Biochemist: A lone phenylalanine sits among the leucines and isoleucines of this site on our target, methylmalonyl-CoA epimerase.

The target sequence is: MKIVKIDHIGIAVRALDEIDPALRELLAASGVPHEEVVEDQGVKTTSYRAGESGLEFLETLDEENGPVAKYLAKRGPGLHHVCLRVDDLEETLAHLKERGVQLIDEKPRLGAGGCRIAFIHPRSAGGILIELSAPAS

The starting 69-residue minibinder is: SKLTKILAKLIKNAKSNSNITIILILFHEFLVEKAKKGEKMSKEDKKLEKAIDKKLKEYKDPFSFSMFQ

This is the structural model for those sequences.
């Protein structure tokens, strides 16, 4: 099993205008961002390319009950998760489980764009929510 | 480089975990591209790295997450 790349970094924000204007200009220079509404999570995502990785900004549409709203209430804006692309998701999960790593997802589940994902519990990752991803089978 | 100078100015004035995280990722991808070309960190790059490290100590490290416990 192998980490192929940082697929993206998720950043929770109250609004995109809290991003420094000069940083927004740098991000926009790399291309038009991809916007998506994830209705079942009450989240709007805005994703920029940053080399081979992405920066995914998460805005809550559900101020009271959404996962991003809860994150913002507890922690304020900032790093929400790191997504790592792996070459073999099932093999990676089996290896981590053998090593005693706490998994939120012991089996892959469906993620955005039909990819397969699984989360590592933050307690086993230095307090960071780690998403593992692989392309659809 | 032009990007390094821009990021150095931005990190000096950065006041949020979100903006610090963006700067860190942009610098990381810049270094990845340099490594692909066989280039080493310049003196300017090392100065930026130290500035980012200092800023992380002043704010909760985006990768230090007792807040998830």

Structural biologist: Every structure and effect on binding here comes from prediction, not from laboratory measurement. Each round alters the best design so far, which we call the template.

Biochemist: Following F63M/F65S/M67W, how does the binder compare with the start?

Structural biologist: It is predicted to bind worse. In the binder's tail loop, Phe63 originally rests against the target's Leu79 and Ile128, Met67 grazes target Tyr71, and Phe65 has no stable partner. The variant cannot be placed reliably, and no single substitution can be blamed.

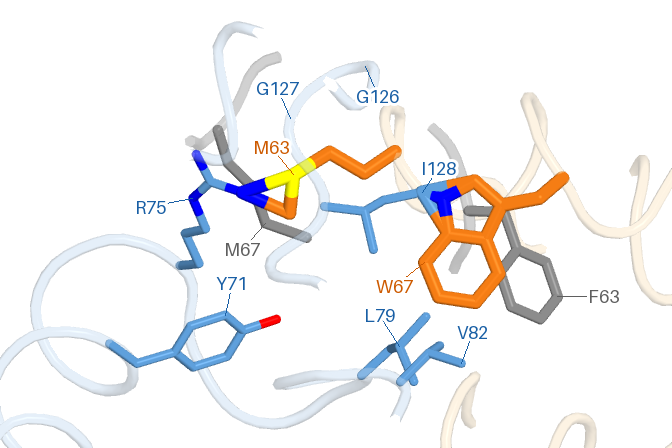
F63M and M67W near target Tyr71, Leu79 and Ile128, with old side chains gray, new ones orange and target residues blue. Throughout, dashed lines are the polar contacts of just the one model drawn; the text follows the consensus of the predictions, so the two can differ.

Biochemist: If I22F/F63Y/M67W were the only difference, would binding stay the same?

Structural biologist: No, predicted binding decreases, and the pose is uncertain. Besides the two tail changes, this replaces Ile22 in helix 2, which nestles among the target's Ile19, Leu23, Leu27 and Phe57. A ring might crowd that pocket, but its effect isn't isolated.

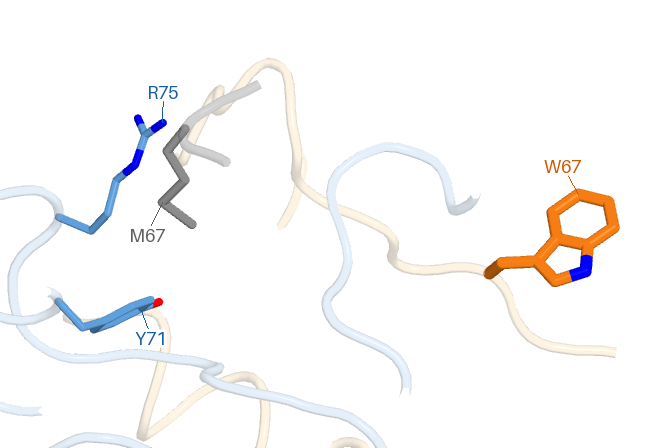
M67W near target Tyr71 and Arg75, with the variant laid onto the template's pose.

Biochemist: True or false: F63G boosts affinity.

Structural biologist: False; predicted affinity falls, with no dependable pose. Glycine removes the ring that covers target Leu79 and Ile128, and probably loosens the tail.

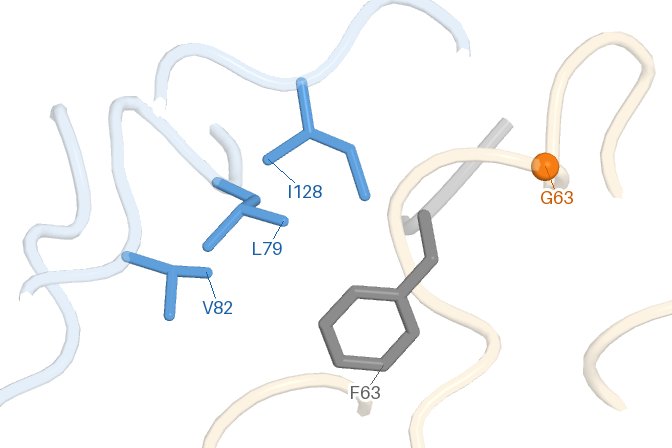
F63G near target Leu79, Val82 and Ile128, overlaid on the template's pose.

Biochemist: Does I22P compromise binding?

Structural biologist: Yes, it is predicted to. The variant's placement is unclear, but proline lacks the amide hydrogen a helix needs, so it may distort helix 2 while giving up isoleucine's fit in the pocket.

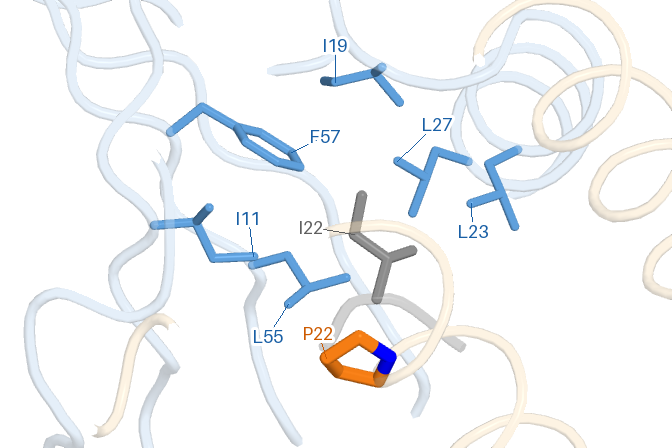
I22P among target Ile19, Leu23, Leu27 and Phe57, overlaid on the template's pose.

Biochemist: How does F68T compare with the template?

Structural biologist: It is expected to bind worse, so we keep the starting design. The tail's Phe68 only brushes target Leu129, and the variant has no trustworthy pose, so contacts don't explain the loss.

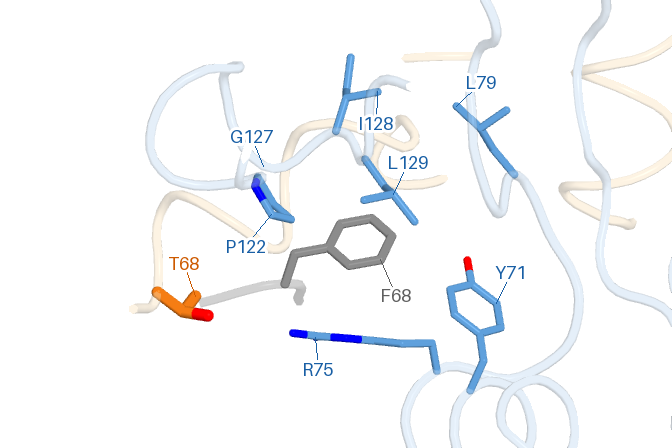
F68T near target Ile128 and Leu129, overlaid on the template's pose.

Biochemist: With S18V alone, would binding remain the same?

Structural biologist: No, predicted binding increases greatly, and this becomes the template. Ser18, early in helix 2, hydrogen-bonds to the backbone of target Gly78. Valine instead settles against the target's Ile11, Val13 and Pro77. Covering that nonpolar patch apparently outweighs the lost bond.

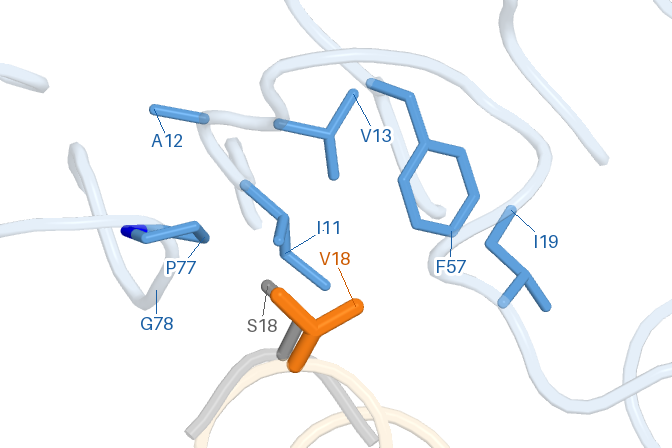
S18V beside target Ile11, Val13, Pro77 and Gly78.

Biochemist: True or false: N13K raises affinity.

Structural biologist: False; computed affinity stays about level, and the template stands. Neither asparagine nor lysine at this helix 1 position makes lasting contact with the target.

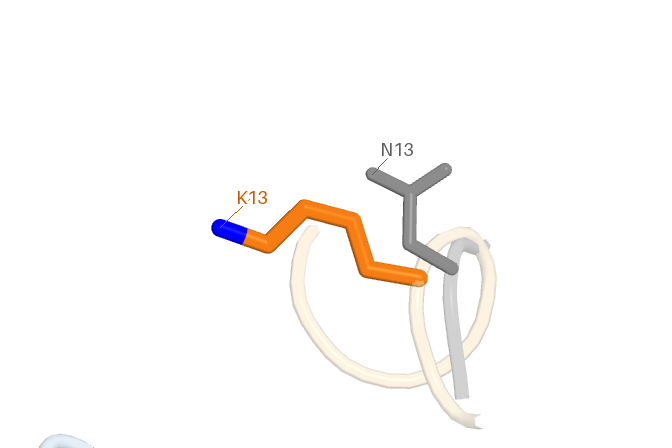
N13K, with no target residue close enough to draw.

Biochemist: Does I25L weaken binding?

Structural biologist: No, it roughly matches the template in the prediction and isn't kept. Both isomers reach from helix 2 to the target's Ile9 and Leu55. Leucine also meets target Ser53, without evident benefit.

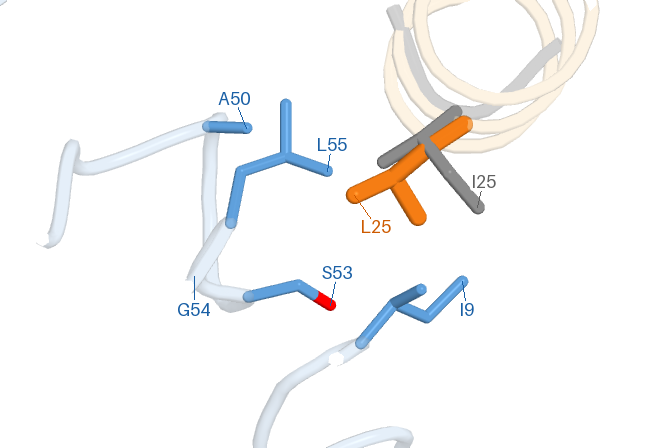
I25L against target Ile9, Ser53 and Leu55.

Biochemist: How does the binder fare after L10V/N17D/F65W?

Structural biologist: It is predicted to bind comparably, so nothing carries forward. In helix 1, Val10 keeps target Leu23 and trades target Ala22 for Asp20. Binder position 17 still skims the target's Pro77 and Gly78, while the tail's Trp65 finds no consistent partner.

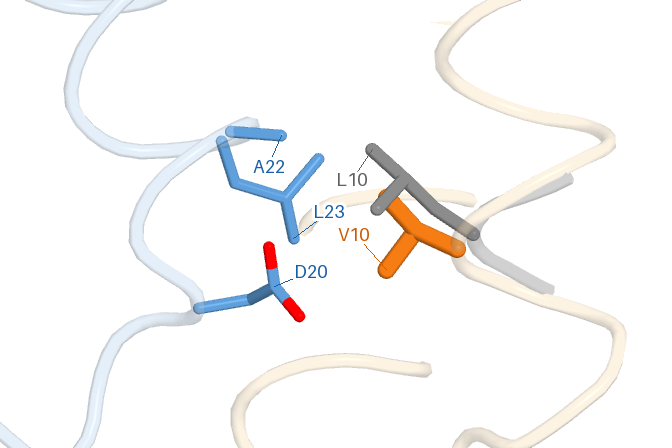
L10V beside target Asp20, Ala22 and Leu23.

Biochemist: Would K47R/D61I/F63I leave binding unchanged?

Structural biologist: Yes, modelled binding is about the same, and the template stays. Position 47 in helix 3 remains unengaged. Ile61 swaps a salt bridge with target Arg75 for contact with target Leu79, and Ile63 reaches target Ile6, whereas this template's Phe63 has no firm contact. The pose shifts and helix 1 loses hydrophobic contacts, so gains and losses may cancel.

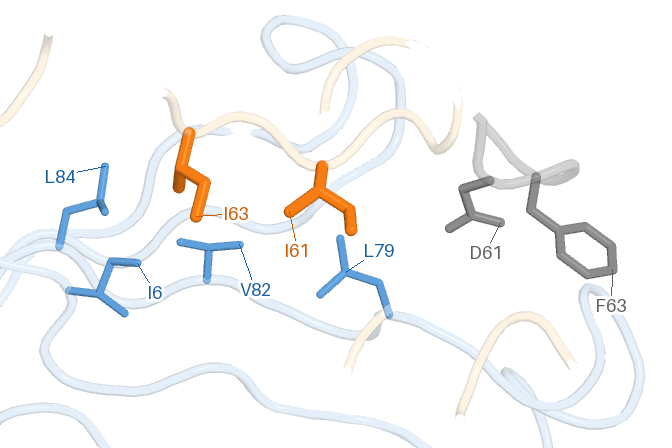
F63I and D61I near target Ile6 and Leu79, with the old binder laid onto the new pose.

Biochemist: True or false: E29W improves affinity.

Structural biologist: False; predicted affinity drops sharply. Glu29 in helix 2 hydrogen-bonds to target Ser53 and the backbone of target Glu52. Tryptophan lies against the target's Ala50, Ser53 and Leu55 but makes neither bond, and binder Lys36 loses its salt bridge to Glu52. This edge seems to need polar pairing more than bulk.

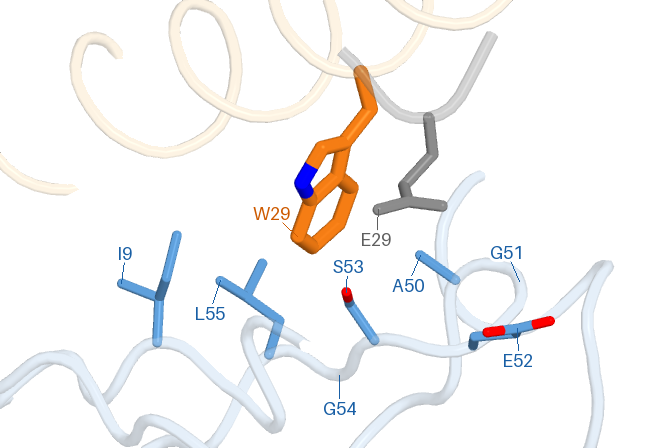
E29W near target Ala50, Glu52, Ser53 and Leu55.

Biochemist: Does D61I by itself compromise binding?

Structural biologist: No, it's a predicted improvement, and it joins S18V in the template. The tail gives up its salt bridge to target Arg75, and isoleucine only grazes target Leu79. The benefit may be indirect: binder Asn17 now meets target Gly78 and hydrogen-bonds to Leu79's backbone, while binder Thr21 leans on that same leucine.

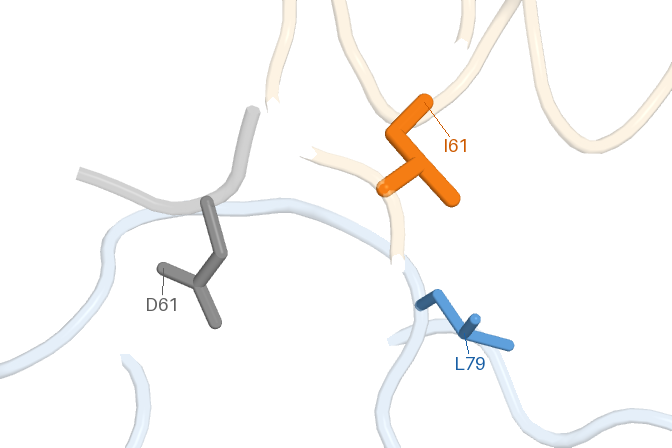
D61I beside target Leu79, with the old binder laid onto the new pose.

Biochemist: How does I22M compare with that template?

Structural biologist: It is predicted to bind worse. Methionine touches the same four pocket residues, but binder Asn19 loses its bond to the backbone of target Glu18, and binder Leu26 parts from target Leu26. Compact, branched isoleucine may seat the helix better.

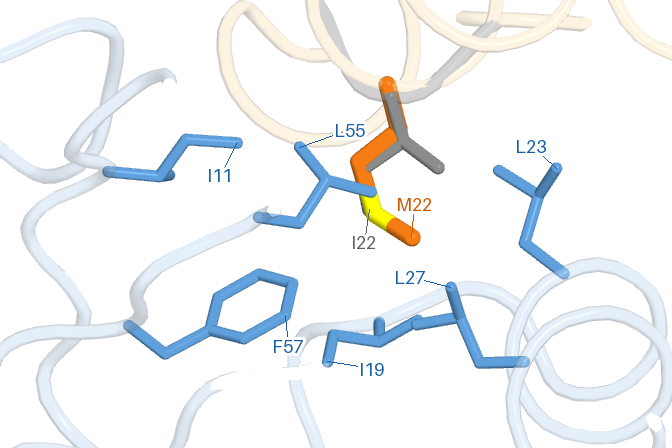
I22M among target Ile19, Leu23, Leu27 and Phe57.

Biochemist: If I6R were the only change, would binding hold steady?

Structural biologist: Yes, computed binding is much the same, so it isn't adopted. In helix 1, isoleucine hardly reaches target Leu26, while arginine rests on it and forms a salt bridge with target Glu25. The cost of taking those charges from water may offset the gain.

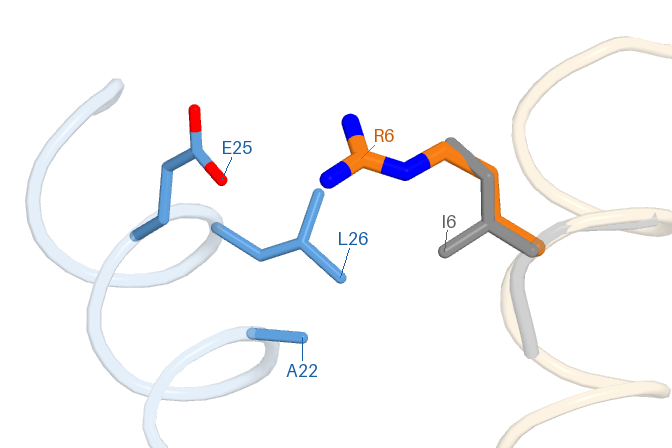
I6R near target Ala22, Glu25 and Leu26.

Biochemist: True or false: T21Y/F63L/F68Y increases affinity.

Structural biologist: False; predicted affinity goes down. In this template, Phe63 contacts target Ile9 and Val82, and Phe68 contacts target Ile3, Ile6 and Leu84. Leu63 makes only glancing contacts, and Tyr68 retains just Ile6. In helix 2, Tyr21 exchanges target Ile11 for Gly78. Thinner hydrophobic packing is a plausible cause, though the three effects can't be separated.

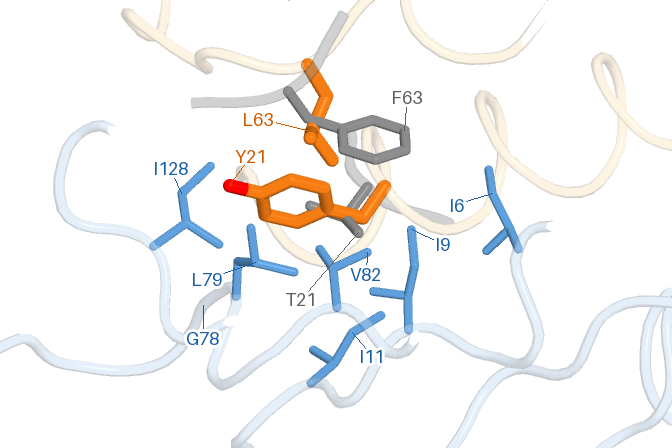
T21Y and F63L near target Ile9, Ile11, Leu79 and Val82.

Biochemist: Does I6R/I25L/F63I impair binding?

Structural biologist: No, predicted binding improves, and all three enter the template. Arg6 again pairs with target Glu25, Leu25 adds the target's Ile6 and Ser53, and position 63 moves from target Ile9 and Val82 to Leu79. Binder Phe68 picks up Val82, and binder Leu26 gains target Leu27. Each substitution has appeared in a neutral round, so the benefit may depend on their combination or on this template.

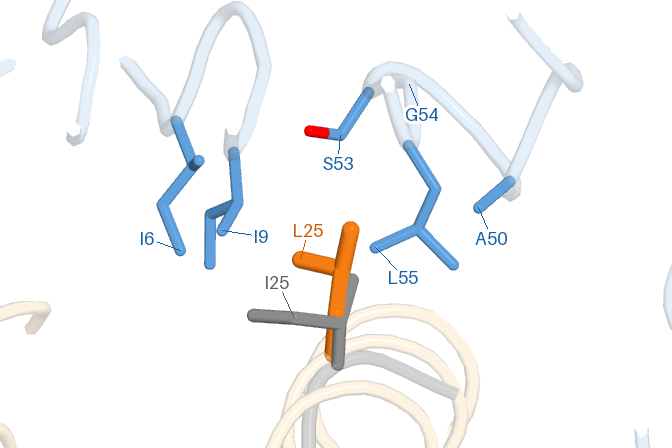
I25L against target Ile6, Ile9, Ser53 and Leu55.

Biochemist: Following I23N/H28M/E29D, how does the binder compare?

Structural biologist: It is predicted to bind far worse. Along helix 2, Asn23 nearly loses hold of target Leu23, while Met28 meets target Ile6 as histidine does. Asp29 keeps only target Ala50, losing the bond to target Glu52's backbone. Aspartate may be too short, though it isn't tested alone.

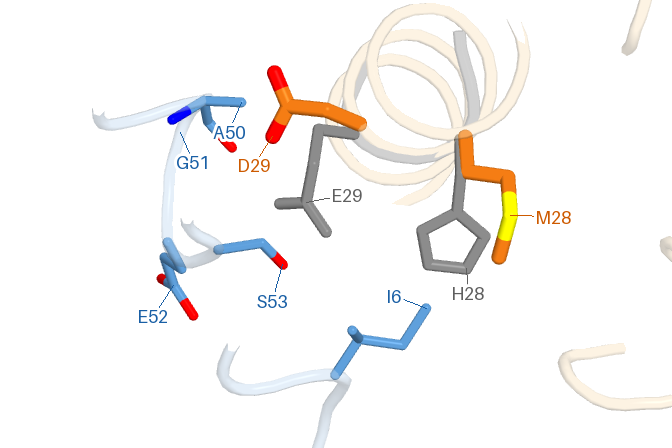
E29D and H28M near target Ile6, Ala50 and Glu52.

Biochemist: Would binding be the same with R6N/E29P/I63N?

Structural biologist: No, predicted binding decreases steeply. All three positions disengage: Asn6 from target Glu25 and Leu26, Pro29 from the target's Ala50 to Ser53 stretch, and Asn63 from target Leu79. Proline may also disturb helix 2, but the blame can't be apportioned.

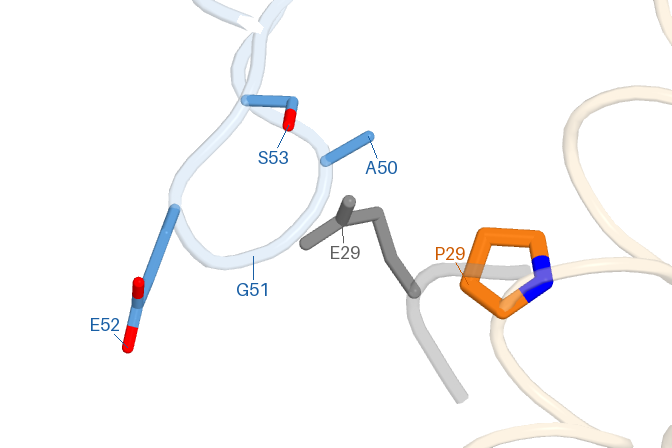
E29P beside target Ala50, Gly51, Glu52 and Ser53.

Biochemist: Which design comes out best overall?

Structural biologist: The one carrying I6R/S18V/I25L/D61I/F63I, which is predicted to bind far better than the start and has a confidently modelled interface.

Its sequence is: SKLTKRLAKLIKNAKSNVNITIILLLFHEFLVEKAKKGEKMSKEDKKLEKAIDKKLKEYKIPISFSMFQ

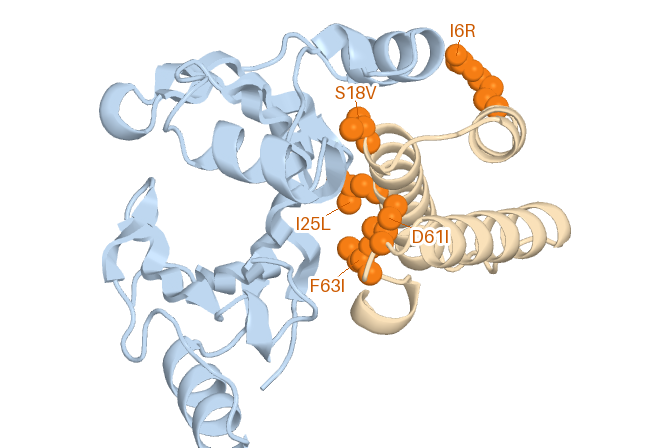
The final complex, with the target pale blue, the binder pale orange and side chains that differ from the start as orange spheres.

Biochemist: So what does this target want from a binder?

Structural biologist: The predictions favor a helix 2 with compact hydrophobic side chains: Val18 on the target's Ile11, Val13 and Pro77, Ile22 in the pocket by target Phe57, and leucine or isoleucine at 25 against target Ile9 and Leu55. Polar residues flank that core, with binder Asn17 and Asn19 bonding to target backbone at one end, and binder Glu29 and Lys36 engaging target Glu52 at the other.

They also favor a nonpolar tail, with Ile61 and Ile63 on target Leu79 and Phe68 on the target's Ile6, Val82 and Leu84. Binder Arg6 suits target Glu25, though it brings no clear gain alone. They argue against replacing the binder's Ile22 or Glu29, putting proline in helix 2, or making positions 63 and 68 small or polar.